Design review of a minibinder against a 2OG-Fe(II) oxygenase

The target is a 2OG-Fe(II) oxygenase from Gammaproteobacteria, or possibly one domain of it. The site is a largely hydrophobic stretch of beta strands with adjoining loops and part of a helix.

Target sequence: MDTLRTQLNRQLFLGLRDFEAHFAHYPPGHFYQRHVDAFRGQSNRVVSSVFYLNSDWSEQDEGQLILYQPDGKTRLQRVLPCFGTLVLFLSEQFPHEVLAAKRDRYSIAGWFRTDAILL

Starting binder, 71 residues: MKSKESLYAFVLILKFPNIDAKAIREAQLETFEYVFSGDFKNFEKEIRRMEKENGIKIEFIFFSFKKKKKQ

This is the structural model for those sequences.
């Protein structure tokens, strides 16, 4: 299979060379207030990606990701940061927050970016 | 869903039964390609196919489409 050449063509076309990723740690009681990952016309981030690394996470541990609809007012989904969960969403469109957890909370936050800055 | 609609927003929540960096990267790329293809005629079928082929579970799907409005 011509996988390597296909992967390179996709990456060049989609601009996936510009991939930003950070290992994230929230100690107990830490949170992230509601925000969007990209402001219109100010960022080349296109898709947000969060991968969760926390074993044996339950509702009592809290630390949910709260996704809001693009209107910024209506909650869309609550996501427990359970091991093996990947969340993908358009960076510009979805406000979200991380509620304070009662345990250490680990994740990999990443952004798929384009070669072109969209204005 | 008509051809005049454009994808306005999406959220996907994927569950991987095992951590495999290659499988995760491939699922991310395929999902990205599908979302930006703009062809959601067989949406449910395509979601199930991606689950089967990538060994993942897709637990939450949100797509919002807007018709292009002319002012």
């Amino acid at each position: 299979m011509d996988t390597l050449r296909t992967q390179l063509n996709r990456q060049l076309f989609l601009g996936l060379r510009d991939f930003e990723a950070h290992f994230a740690h929230y100690p107990p009681g830490h949170f992230y207030q509601r925000h969007v990952d990209a402001f219109r016309g100010q960022s080349n981030r296109v898709v947000s990606s969060v991968f969760y690394l926390n074993s044996d996470w339950s509702e009592q541990d809290e630390g949910q990701l709260i996704l809001y609809q693009p209107d910024g007012k209506t909650r869309l989904q609550r996501v427990l940061p359970c091991f093996g969960t990947l969340v993908l969403f358009l960076s510009e469109q979805f406000p979200h927050e991380v509620l304070a957890a009662k345990r250490d909370r680990y994740s990999i936050a990443g952004w798929f970016r384009t070669d072109a800055i969209l204005l | 869903m008509k051809s005049k609609e454009s994808l306005y927003a999406f959220v996907l929540i994927l569950k991987f039964p095992n951590i495999d960096a290659k499988a995760i990267r491939e699922a991310q790329l395929e999902t990205f390609e599908y979302v930006f293809s703009g062809d959601f005629k067989n949406f449910e079928k395509e979601i199930r196919r991606m689950e089967k082929e990538n060994g993942i579970k897709i637990e939450f799907i949100f797509f919002s489409f807007k018709k292009k409005k002319k002012q």

Every structure and outcome here comes from prediction, and none from experiment. Each candidate is built on and compared with the best design so far, called the template. Residues belong to the binder unless identified as the target's.

The first candidate makes L29→Y in the first helix. The starting design has no reliable placement on the target, so L29 has no assignable contacts. The substitution is predicted to be highly advantageous and gives the new template. Y29 rests against target L8 and F112, where its broad ring probably helps anchor the helix.

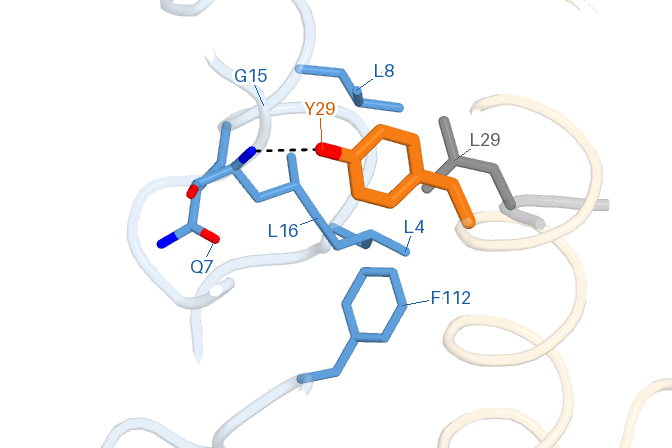
L29→Y with target L4, Q7, L8, G15, L16 and F112, showing the old side chain in gray, the new in orange and target residues in blue. Here and below, any dashes link polar atoms that lie close in one sampled model; the discussion ignores those that don't recur across predictions.

F65→V alters a second-strand residue with no consistent target contact. By the score, the candidate is far inferior. V65 finds no steady partner either, while Y8 leaves target P70 and Q93, and I24 leaves target L86. Local contacts do not explain this; F65 may support the binder's own fold.

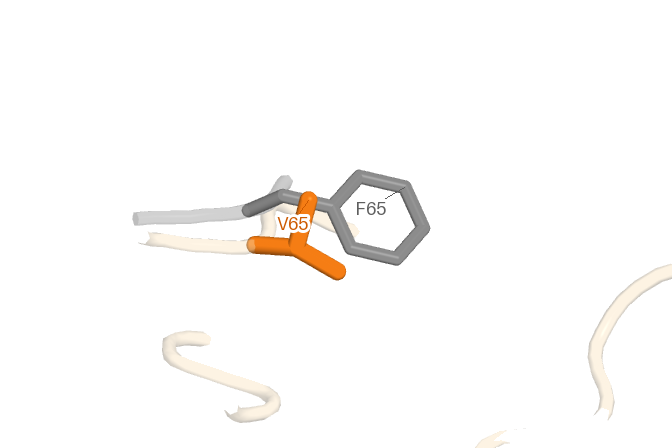
F65→V, with no target residue near enough to draw.

L14→F + F65→V adds a change in the first strand, where L14 touches target L86 and shares a backbone hydrogen bond with it. The pair is predicted to be very damaging. F14 keeps both interactions and reaches target L88, and V65 meets target P70, but the binder shifts and F10 loses its backbone bond to target L90. F65→V could account for the decline alone.

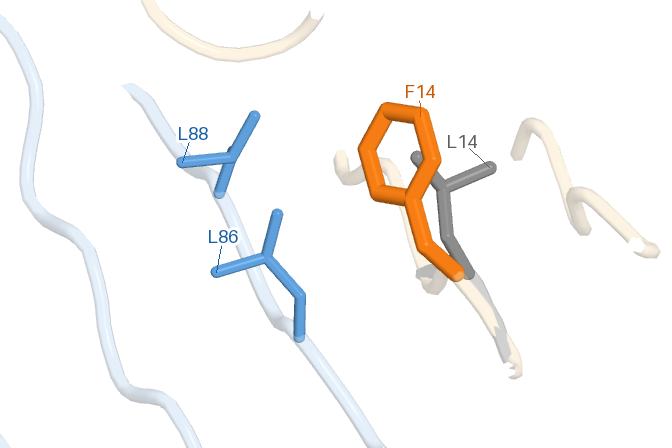
L14→F beside target L86 and L88.

V11→A + L14→F changes the same leucine along with a valine lying against target F89 and F94. This candidate is much inferior by the score. A11 retains only target F94, F14 adds target L88, and L12 and I13 lose their packing with target L88 and V87, respectively. The ring may crowd its neighbors, though neither substitution is isolated.

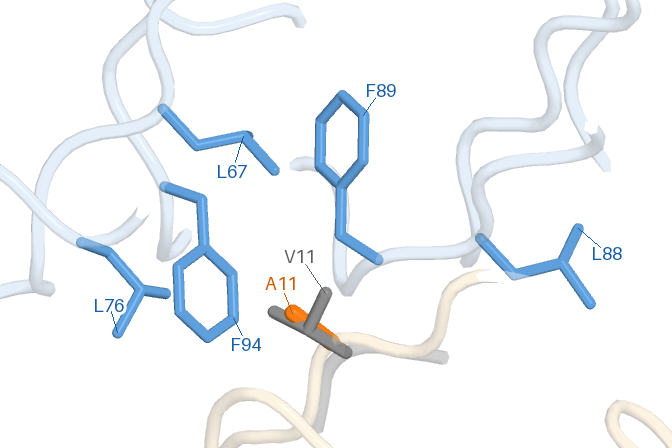
V11→A among target L67, L76, L88, F89 and F94.

F16→Y adds a hydroxyl to a first-strand ring that touches target G84 and L86. Severe damage is predicted. Y16 preserves the backbone bond to target G84 but no longer packs there, the pose moves, and V35 loses target L90. A polar tip may suit this greasy spot poorly.

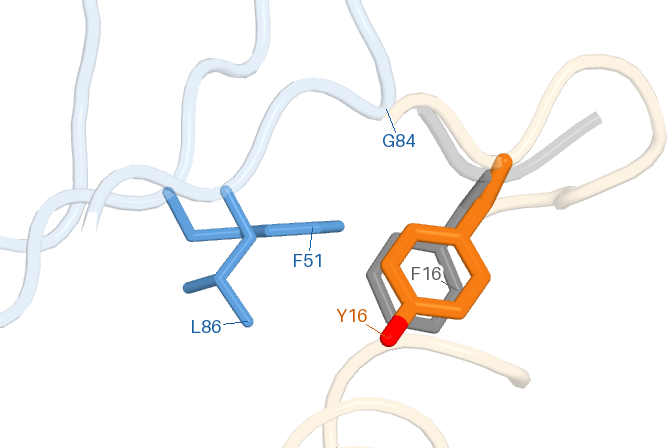
F16→Y near target F51, G84 and L86.

V35→M lengthens a first-helix residue seated against target V47 and L90. It is predicted to be strongly damaging. The binder can no longer be placed reliably, which suggests that compact valine fits where a longer, flexible chain does not.

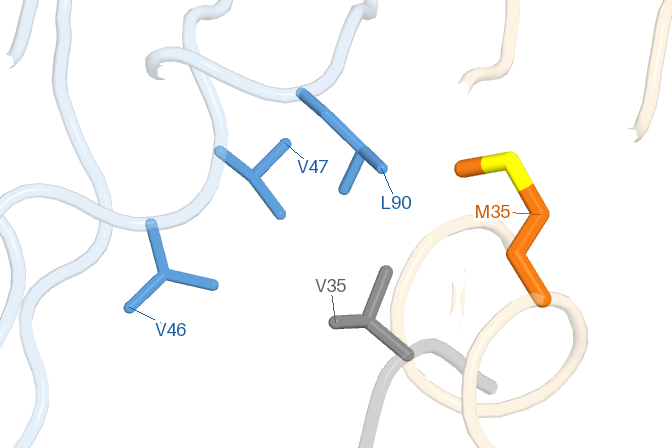
V35→M overlaid on the template's pose, with target V46, V47 and L90.

L14→F + E33→Q combines the leucine on target L86 with a first-helix glutamate lacking a steady partner. The result is far inferior by the score. Q33 also has no steady partner, F14 again reaches target L88, and the binder shifts, breaking the bond between F10 and target L90. Suspicion falls on F14, now shared by three inferior candidates, though always in company.

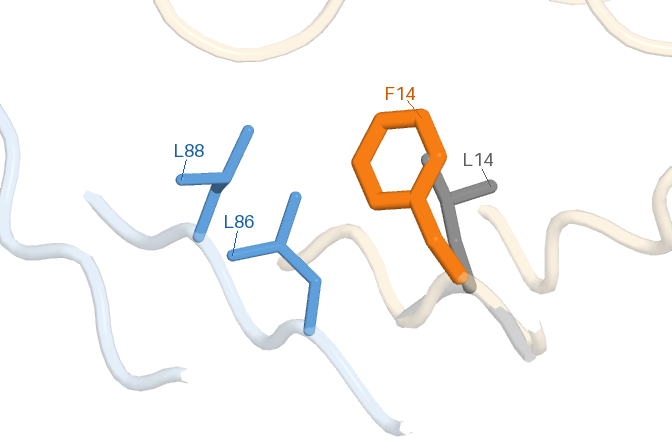
L14→F with target L86 and L88.

F32→A + V35→M removes a first-helix ring touching target L16, V47 and F112 and lengthens the valine on target V47 and L90. Together they are predicted to be very damaging. A32 keeps only target F112, while M35 spreads onto target L88 and F89 in a shifted pose. The methionine, damaging alone, may be explanation enough.

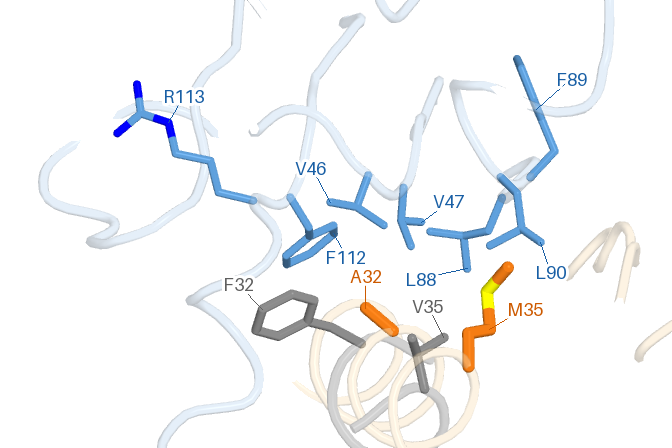
F32→A + V35→M with target V46, V47, L88, F89, L90, F112 and R113.

Q28→A + F36→L also concerns the first helix, where Q28 hydrogen-bonds to target S49 and touches target F112, and F36 meets target T114. The candidate is greatly inferior by the score. A28 only grazes target L86, L36 meets target L118, and T31, A32's predecessor F32 and V35 all lose contacts as the pose moves. Alanine cannot make the glutamine's hydrogen bond, a plausible but unisolated cause.

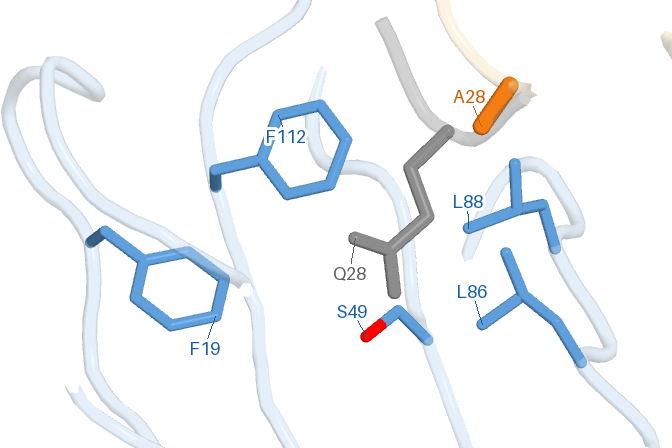
Q28→A with target F19, S49, L86, L88 and F112.

I19→P + F32→A changes a loop residue on target F51 and F83, and the ring on target L16, V47 and F112. This pair is predicted to be advantageous, and both enter the template. P19 keeps the loop's contacts, A32 holds target F112, and F10 gains target L88. Proline may stiffen the loop, or alanine may ease the helix's fit; the credit cannot be divided.

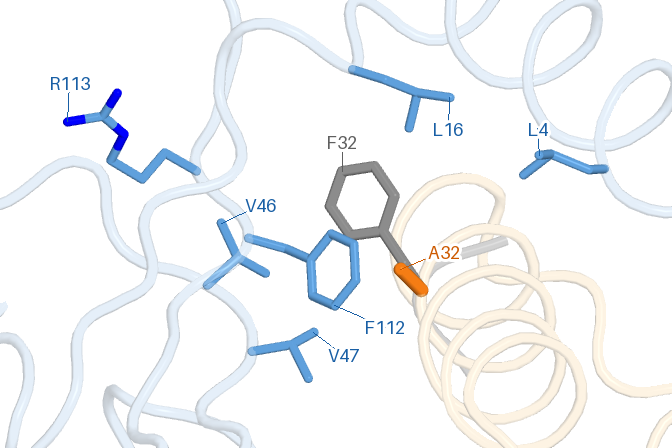
F32→A with target L4, L16, V46, V47, F112 and R113.

L14→I moves the branch point of the side chain on target L86. By the score it is inferior. I14 keeps both the packing and the backbone bond, so the contacts offer no explanation. Leucine's shape may simply fit better.

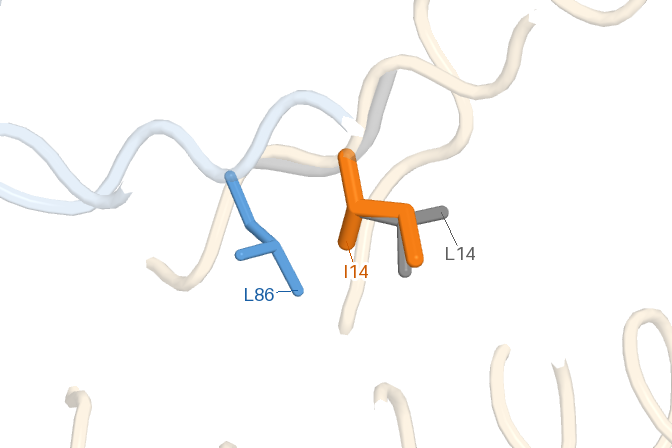
L14→I beside target L86.

L12→A + F60→W trims a first-strand residue on target L88 and enlarges a second-strand ring on target L76 and Q77. The combination is predicted to be damaging. W60 has the same partners, whereas A12 keeps only its backbone bond to target L88. Lost hydrophobic cover there seems the likelier cause.

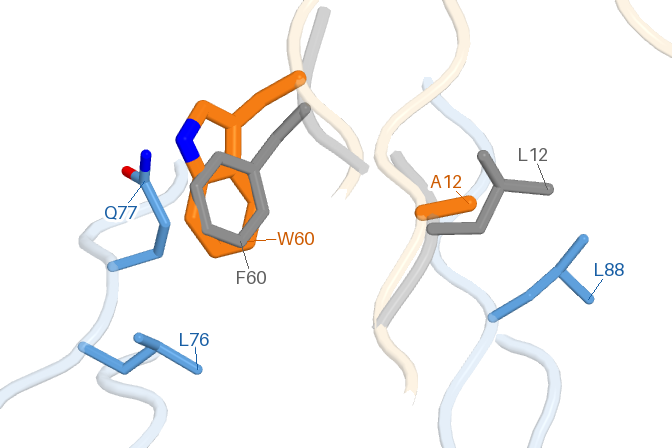
L12→A + F60→W with target L76, Q77 and L88.

V11→A + N54→Y changes the valine, now touching target F94 alone, and a second-helix residue without steady target contact. The candidate is superior by the score and becomes the template. A11 meets target F89 and F94, Y8 gains a hydrogen bond to target Q93, and I24 packs against target L86. Alanine may let the strand settle closer, although Y54, still without a partner, could act through the fold. The earlier decline with V11→A now points more toward L14→F.

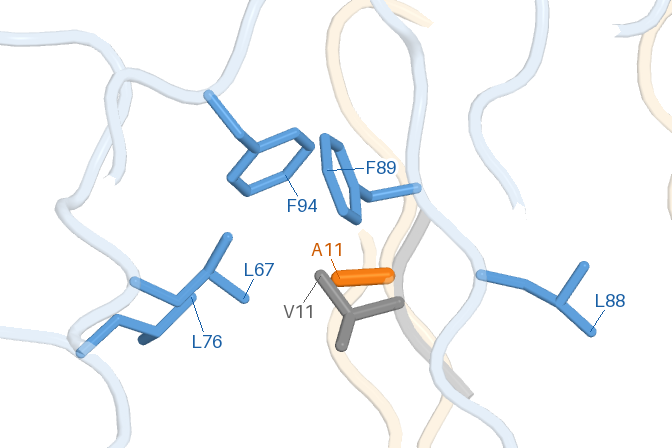
V11→A with target L67, L76, L88, F89 and F94.

R25→Q replaces a first-helix arginine lying on target G15 and L16. It is predicted to be tolerated, with no clear gain, so the template keeps R25. Q25 just brushes target L16, suggesting that neither the charge nor the fuller contact matters much.

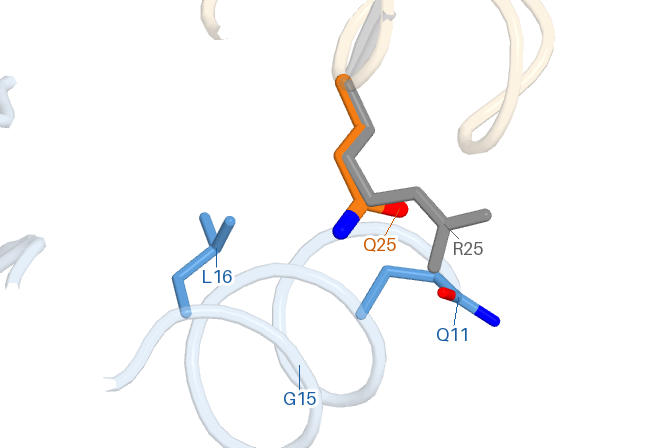
R25→Q near target Q11, G15 and L16.

F10→H + A27→Y alters a strand residue packed against and backbone-bonded to target L90, and a helix alanine grazing target L86 and L88. The pair is predicted to be severely damaging. H10 keeps its interactions and adds target F94, Y27 only skims target L86, and Y8 loses target P70 and Q93. Either polarity at position 10 or bulk at 27 could unsettle the strand.

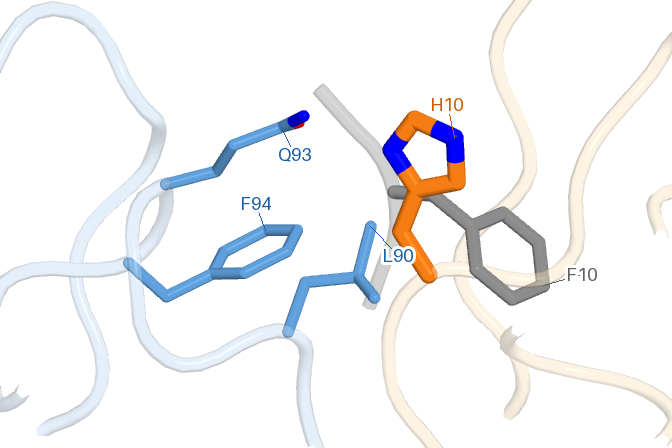
F10→H with target L90, Q93 and F94.

A11→W + A21→S changes the alanine on target F89 and F94 and a helix residue in faint contact with target Q11. By the score, this is far inferior. No dependable pose remains, most plausibly because tryptophan is too large for a space that accepts alanine or valine.

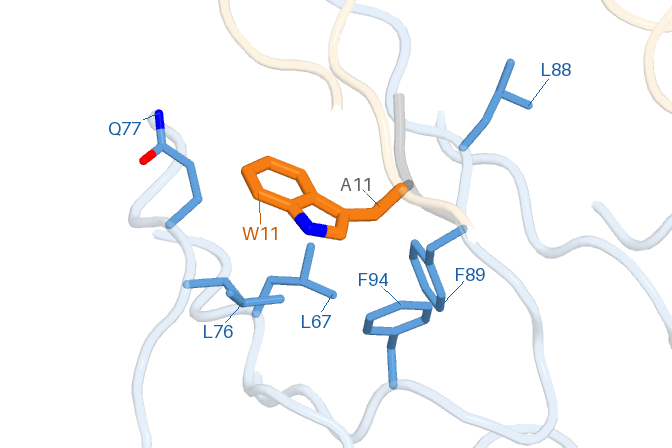
A11→W with target L67, L76, Q77, L88, F89 and F94.

I13→L + F36→M replaces a strand residue on target Q77 and V87 and the helix ring now on target V46. It is predicted to be highly damaging. L13 touches target V79, T85 and V87, and M36 adds target V47, but Y8 loses target P70 and Q93. Beta-branched isoleucine may hold the strand better, or the ring at 36 may matter.

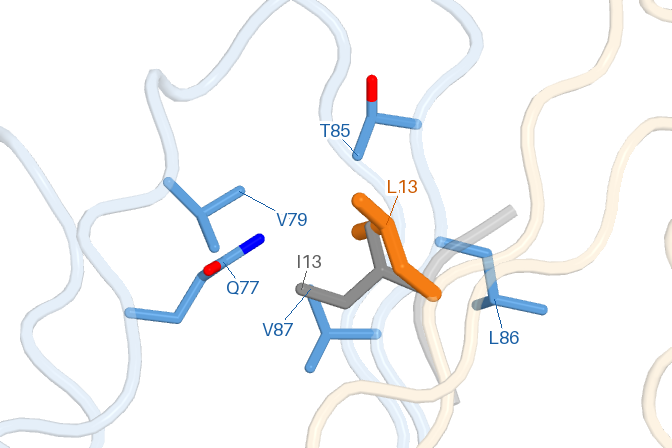
I13→L with target Q77, V79, T85, L86 and V87.

The best design carries V11→A + I19→P + L29→Y + F32→A + N54→Y. It is far superior to the start by the score, and its interface is confidently predicted.

Final sequence: MKSKESLYAFALILKFPNPDAKAIREAQYETAEYVFSGDFKNFEKEIRRMEKEYGIKIEFIFFSFKKKKKQ

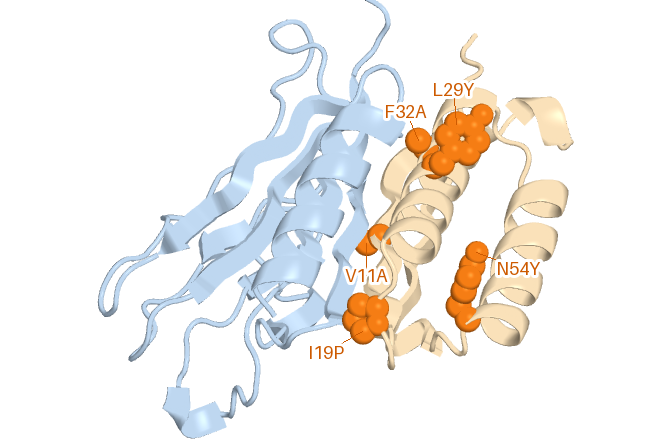
The final complex, with the target pale blue, the binder pale orange and side chains that differ from the start as orange spheres.

The predictions favor a binder that extends the target's sheet, with F10, L12, L14 and F16 backbone-bonded to target L90, L88, L86 and G84, respectively. That strand does best with hydrophobic side chains at these positions, a small residue at 11, isoleucine at 13 and Y8 reaching target P70 and Q93. Alongside it, the favored helix has tyrosine at 29, the only gain isolated, although Y29 is not among the final contacts. Q28 bonds to target S49, compact V35 sits on target V47 and L90, and alanine suffices at 32. P19 covers target F51 and F83, while aromatic F60 and F62 cover target L76.

On single substitutions, the predictions argue against isoleucine at 14, tyrosine at 16, methionine at 35 and valine at 65. Less directly, they disfavor large rings at 11 or 14, trimming L12 or Q28, and replacing F10 or F36. Extra contacts appear to be poor compensation for dislodging the paired strand.